The target is an Acb2/Tad1 hairpin domain-containing protein from Actinomycetes.

Target sequence: MDEADVIRRFTFHPADTKERRQAHEDIRSACLELGLMLHNELPAGAEKQSAMFRLEEVMFWANAAIARQPKEVTS

Starting antibody Fv (heavy chain H: and light chain L:, each numbered sequentially): VH: EVQLQQSGAELVKPGASVKISCKASGYTFTSYAINWVKQSRGKSLEWIGYILRLLEYANYNQRFKGKATLTVDKSSSTAYIQLNSLTSEDSAVYYCARQDYLKPGPFDYWGQGTSVTVSS VL: DIVMTQTTSSLSASLGDRVTISCRASQDIENYLNWYQQKPDGTVKLLLYYADNLFSGVPSRFSGSGSGTDYSLTISNLEPEDIATYYCQQVKDTPYTFGGGTKLEIK

All structures and binding effects here were predicted by computation, and none was measured.

## Trial 1: H:Tyr50, H:Leu52, H:Tyr57

What lysine in place of H:Tyr50, valine in place of H:Leu52 and tryptophan in place of H:Tyr57 did to predicted binding was weaken it. In CDR-H2, both tyrosines had hydrogen-bonded to target Asn40, and the leucine had rested against target Glu33 and Leu36. The variant could not be placed reliably, and no single change could be blamed.

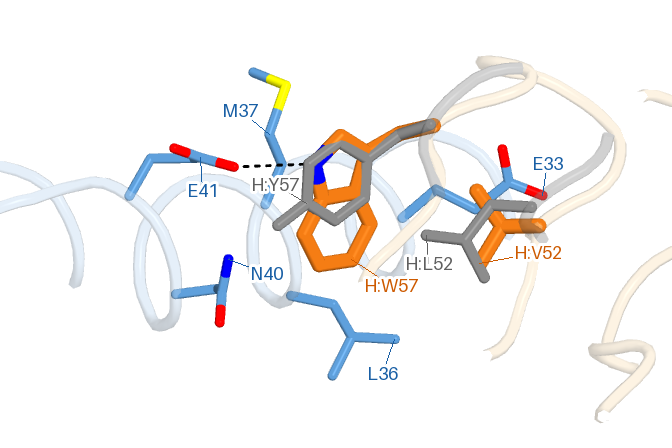
Tryptophan in place of H:Tyr57 and valine in place of H:Leu52 (old gray, new orange), with target Glu33, Leu36, Met37, Asn40 and Glu41 (blue). Only one of the repeated predictions is pictured each time, with dashes for its possible hydrogen bonds; a bond that most other predictions lack is treated as absent in the text.

## Trial 2: H:Leu54

Lysine in place of H:Leu54 probably made little difference to modelled binding. It kept the leucine's contacts with target Ser29, Ala30 and Glu33 and added a salt bridge to target Asp26. Elsewhere, H:Tyr101 reached target Glu33 while H:Leu102 left target Arg28. With no net gain, the leucine stayed.

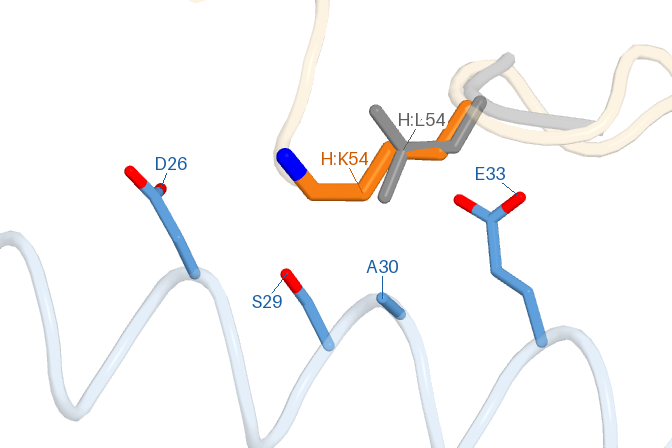
Lysine in place of H:Leu54, with target Asp26, Ser29, Ala30 and Glu33.

## Trial 3: H:Tyr50, H:Leu55, H:Leu102

Next came histidine in place of H:Tyr50, tyrosine in place of H:Leu55 and methionine in place of H:Leu102. Predicted affinity fell sharply. On the target, H:Tyr50 had touched Asn40, H:Leu55 Glu33 and Leu34, and H:Leu102 Arg28. No dependable complex emerged to show which change mattered.

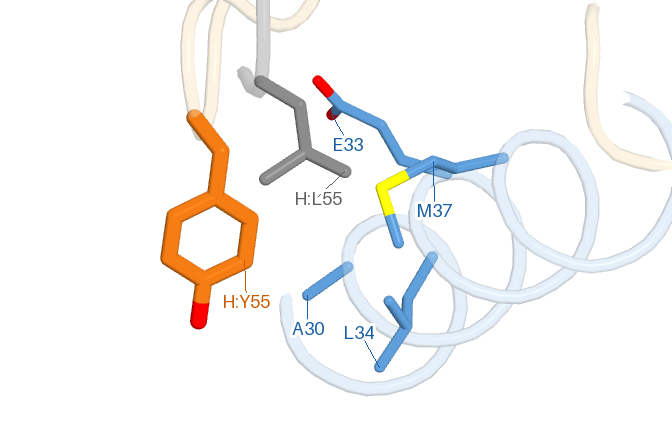
Tyrosine in place of H:Leu55, with target Ala30, Glu33, Leu34 and Met37.

## Trial 4: H:Tyr101

The variant with histidine in place of H:Tyr101 was predicted to bind about as strongly as the running best. The smaller CDR-H3 ring still lay against target Leu32, which apparently sufficed, although H:Leu102 lost target Arg28. The change was not kept.

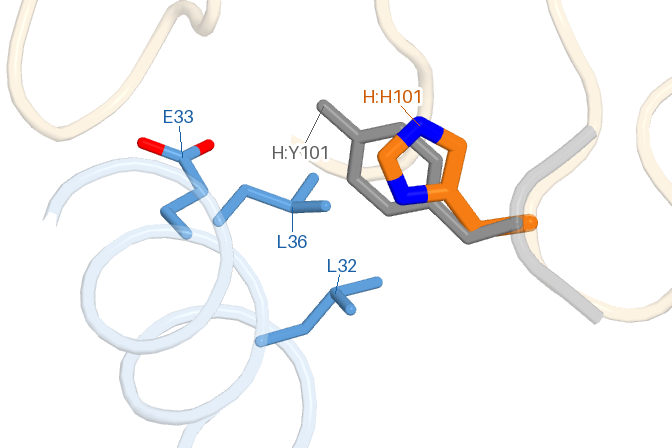
Histidine in place of H:Tyr101, with target Leu32, Glu33 and Leu36.

## Trial 5: H:Tyr50

With threonine in place of H:Tyr50, the modelled antibody bound less tightly than the running best. It had no trustworthy placement, but threonine's hydroxyl presumably sat too close to the backbone to replace tyrosine's hydrogen bond to target Asn40.

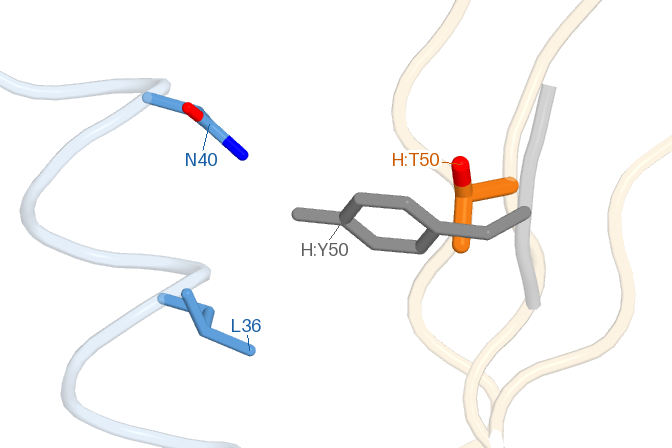
Threonine in place of H:Tyr50, with target Leu36 and Asn40.

## Trial 6: H:Leu52

The predicted effect of arginine in place of H:Leu52 was to weaken binding greatly. The leucine had covered target Glu33 and Leu36, and without it no convincing arrangement appeared. Despite the nearby acid, this site seemed to prefer compact nonpolar packing.

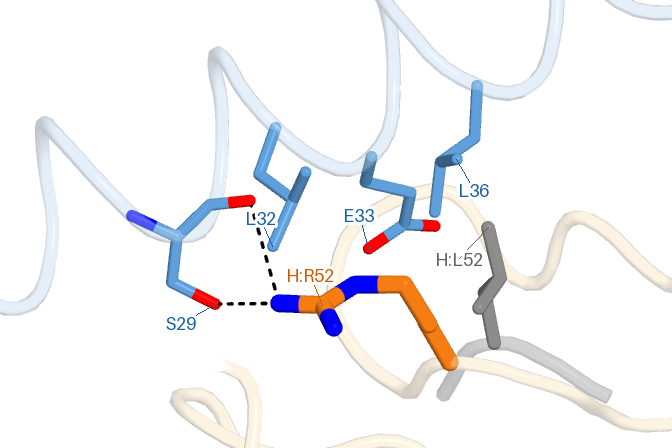
Arginine in place of H:Leu52, with target Ser29, Leu32, Glu33 and Leu36.

## Trial 7: H:Arg53

Leucine in place of H:Arg53 probably left computed binding unchanged. Arginine had only grazed target Glu33, and leucine hydrogen-bonded to it through the backbone, suggesting that neither side chain contributed much. H:Tyr101 also engaged that glutamate, but the starting design remained the running best.

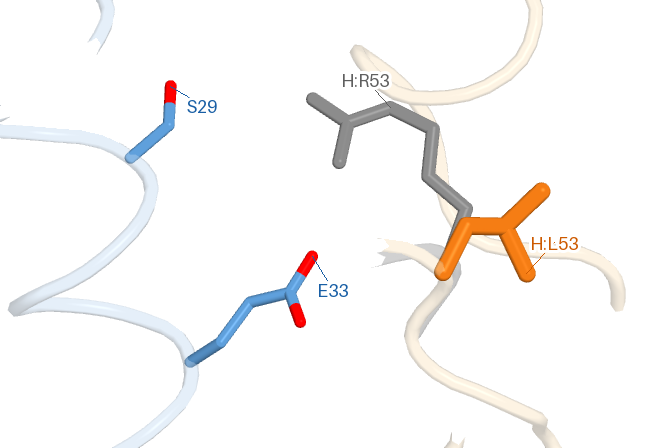
Leucine in place of H:Arg53, with target Ser29 and Glu33.

## Trial 8: H:Leu52

Then came lysine in place of H:Leu52. Predicted affinity dropped steeply. As with arginine, the complex was poorly defined, reinforcing the inference that a long, charged side chain could not replace leucine against target Glu33 and Leu36.

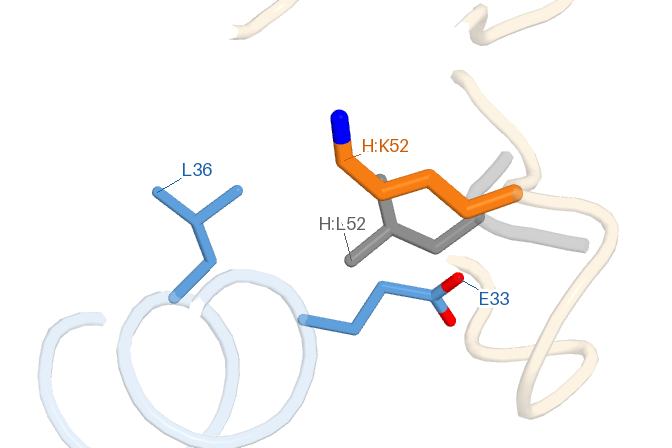
Lysine in place of H:Leu52, with target Glu33 and Leu36.

## Trial 9: H:Tyr50, H:Leu54, H:Tyr57

A variant with glutamate in place of H:Tyr50, arginine in place of H:Leu54 and phenylalanine in place of H:Tyr57 was predicted to bind far less strongly than the running best. Removing both tyrosine hydroxyls plausibly cost the hydrogen bonds to target Asn40 and Glu41, but three changes and an uncertain structure left the cause open.

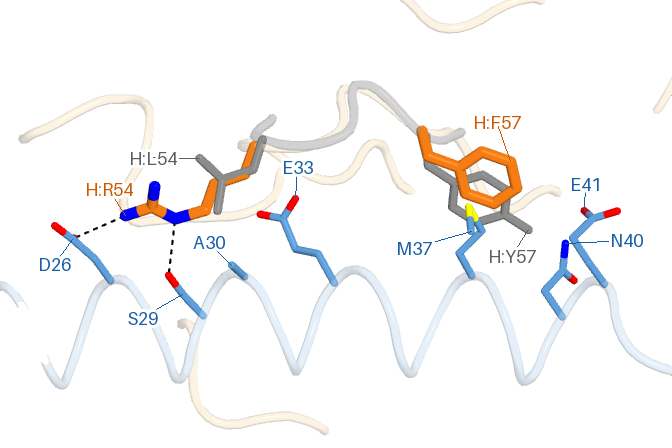
Arginine in place of H:Leu54 and phenylalanine in place of H:Tyr57, with target Asp26, Glu33, Met37, Asn40 and Glu41.

## Trial 10: H:Ser31, H:Leu54, H:Asn59

With arginine in place of H:Ser31, isoleucine in place of H:Leu54 and tryptophan in place of H:Asn59, the modelled antibody bound more tightly than the running best. In CDR-H1, a hydrogen bond to target Glu25 became a salt bridge. Isoleucine preserved leucine's contacts, and the broad tryptophan lay against target Asn40, which asparagine had scarcely reached. H:Leu102 lost target Arg28. All three changes were carried forward, their individual contributions unresolved.

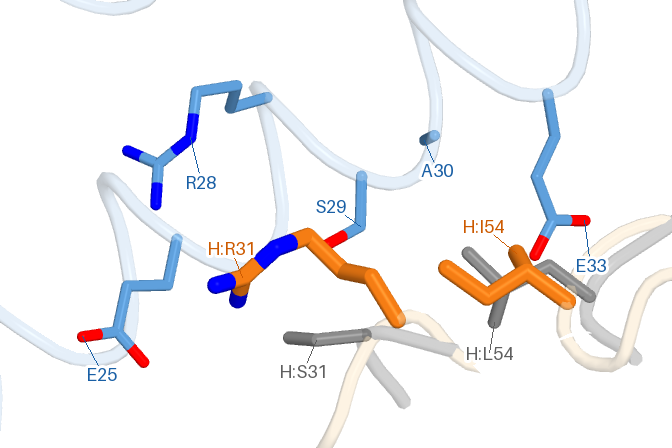
Isoleucine in place of H:Leu54 and arginine in place of H:Ser31, with target Glu25, Arg28, Ser29, Ala30 and Glu33.

## Trial 11: H:Phe29, H:Leu52, H:Tyr57

What leucine in place of H:Phe29, valine in place of H:Leu52 and asparagine in place of H:Tyr57 did to predicted binding was weaken it severely. H:Phe29 had made no persistent target contact. Shortening the other two may have sacrificed packing along the target helix from Glu33 to Glu41, though no reliable structure showed this.

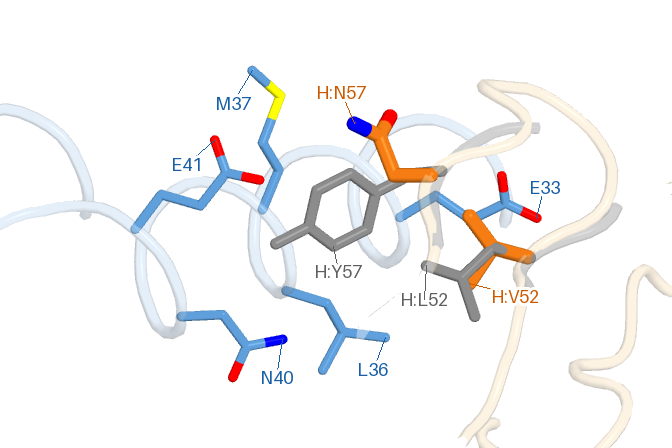
Asparagine in place of H:Tyr57 and valine in place of H:Leu52, with target Glu33, Leu36, Met37 and Glu41.

## Trial 12: H:Tyr101

Phenylalanine in place of H:Tyr101 probably improved modelled binding. In the running best, tyrosine had touched target Leu32 and Leu36 and hydrogen-bonded to target Glu33. Phenylalanine retained only the leucine contacts, so the hydrogen bond may not have repaid the cost of taking a hydroxyl out of water. The change was kept.

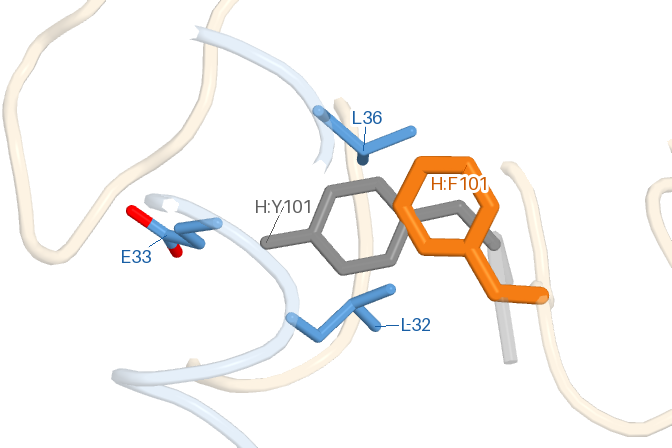
Phenylalanine in place of H:Tyr101, with target Leu32, Glu33 and Leu36.

## Trial 13: H:Leu52, H:Ile54, H:Phe101

This trial combined arginine in place of H:Leu52, leucine in place of H:Ile54 and histidine in place of H:Phe101. Predicted affinity worsened greatly. Arginine formed a salt bridge with target Glu33 but exchanged target Leu36 for Leu32. H:Leu54 lost packing against target Ser29 and Glu33, and histidine left target Leu32. Neither the charge pair nor shifts in neighbouring contacts appeared to compensate.

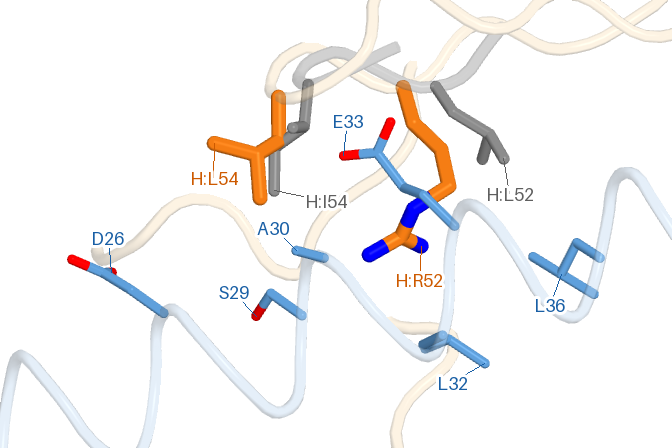
Leucine in place of H:Ile54 and arginine in place of H:Leu52, with target Ser29, Ala30, Leu32, Glu33 and Leu36.

## Trial 14: H:Thr30

The variant with lysine in place of H:Thr30 was expected to bind about as strongly as the running best. Threonine had no lasting contact, whereas lysine formed a salt bridge with target Asp26. Competition from water may have made that pair worth little, and threonine stayed.

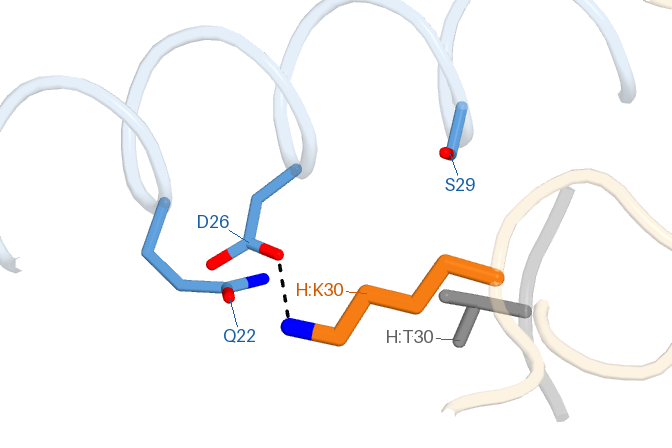
Lysine in place of H:Thr30, with target Gln22, Asp26 and Ser29.

## Trial 15: H:Arg31

With serine in place of H:Arg31, the modelled antibody bound about as tightly as the running best. The salt bridge to target Glu25 vanished without a stable replacement, suggesting that the gain in trial 10 owed more to H:Ile54, H:Trp59 or both. Arginine was retained.

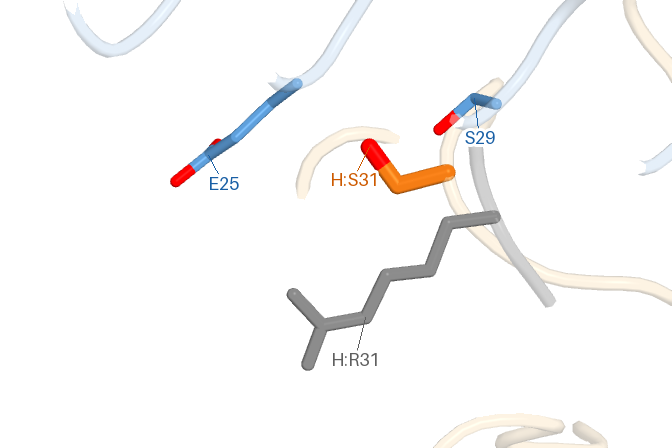
Serine in place of H:Arg31, with target Glu25 and Ser29.

## Trial 16: H:Tyr57

The predicted effect of proline in place of H:Tyr57 was to weaken binding drastically. Tyrosine had lain across target Met37 and Glu41, hydrogen-bonding to the latter. The new complex was uncertain, but proline likely lacked the reach for these contacts and may have distorted CDR-H2.

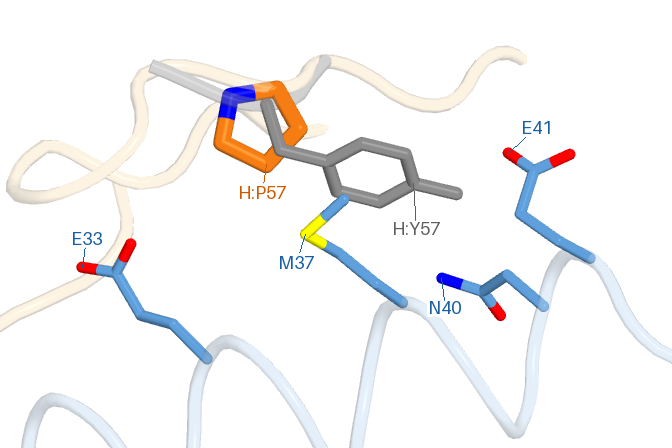
Proline in place of H:Tyr57, with target Glu33, Met37, Asn40 and Glu41.

## Trial 17: H:Arg53

Proline in place of H:Arg53 probably strengthened computed binding. It gave up the backbone hydrogen bond that arginine by then made to target Glu33, and merely brushed that residue. Meanwhile, H:Arg31 gained packing against target Glu25 and a salt bridge to target Asp26, and H:Leu102 regained target Arg28. Proline's own contacts did not explain the gain, though it may have stiffened the loop favorably. It was kept.

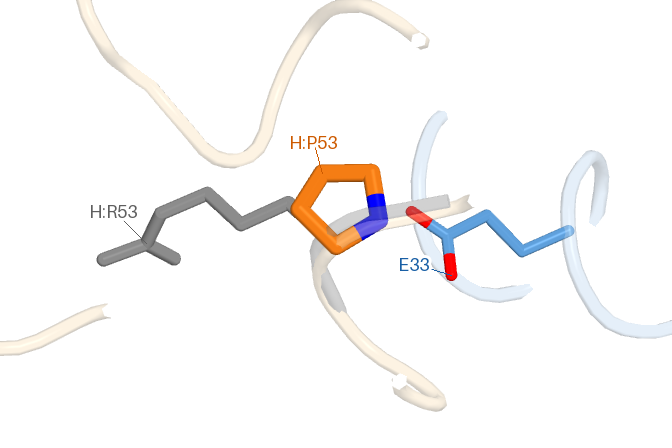
Proline in place of H:Arg53, with target Glu33.

## The final design

The overall best carried H:Arg31, H:Pro53, H:Ile54, H:Trp59 and H:Phe101. It was predicted to bind far better than the start, with moderate confidence in its interface.

Final sequence: VH: EVQLQQSGAELVKPGASVKISCKASGYTFTRYAINWVKQSRGKSLEWIGYILPILEYAWYNQRFKGKATLTVDKSSSTAYIQLNSLTSEDSAVYYCARQDFLKPGPFDYWGQGTSVTVSS VL: DIVMTQTTSSLSASLGDRVTISCRASQDIENYLNWYQQKPDGTVKLLLYYADNLFSGVPSRFSGSGSGTDYSLTISNLEPEDIATYYCQQVKDTPYTFGGGTKLEIK

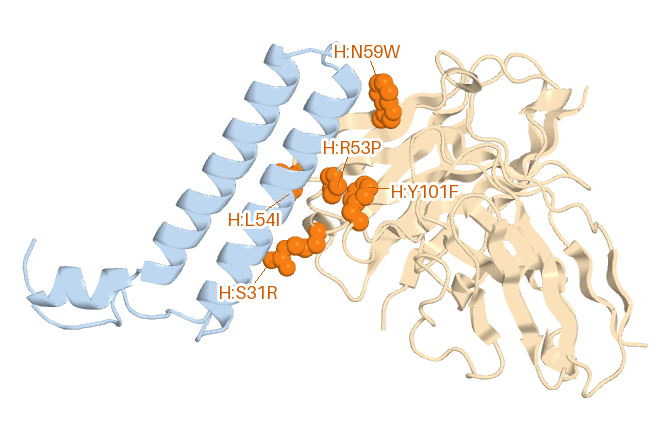
The final complex, with the target pale blue, the binder pale orange and side chains that differ from the start as orange spheres.

The predictions favored a largely nonpolar heavy-chain surface along the target helix: isoleucine or leucine at H:54 against target Ser29, Ala30 and Glu33, H:Leu55 against target Glu33 and Leu34, H:Leu52 against target Glu33 and Leu36, and H:Phe101 against target Leu32 and Leu36. Backbone hydrogen bonds from H:54 and H:55 held target Glu33, with proline preferred just before them. Further along, the models favored aromatics, with H:Tyr50 hydrogen-bonding to target Asn40, H:Trp59 lying against it, and H:Tyr57 covering target Met37 and bonding to Glu41.

The predictions argued against long basic side chains at H:52 and against trading either of those tyrosines for a small residue. Salt bridges to target Glu25 or Asp26 were tolerated, but alone added little predicted affinity.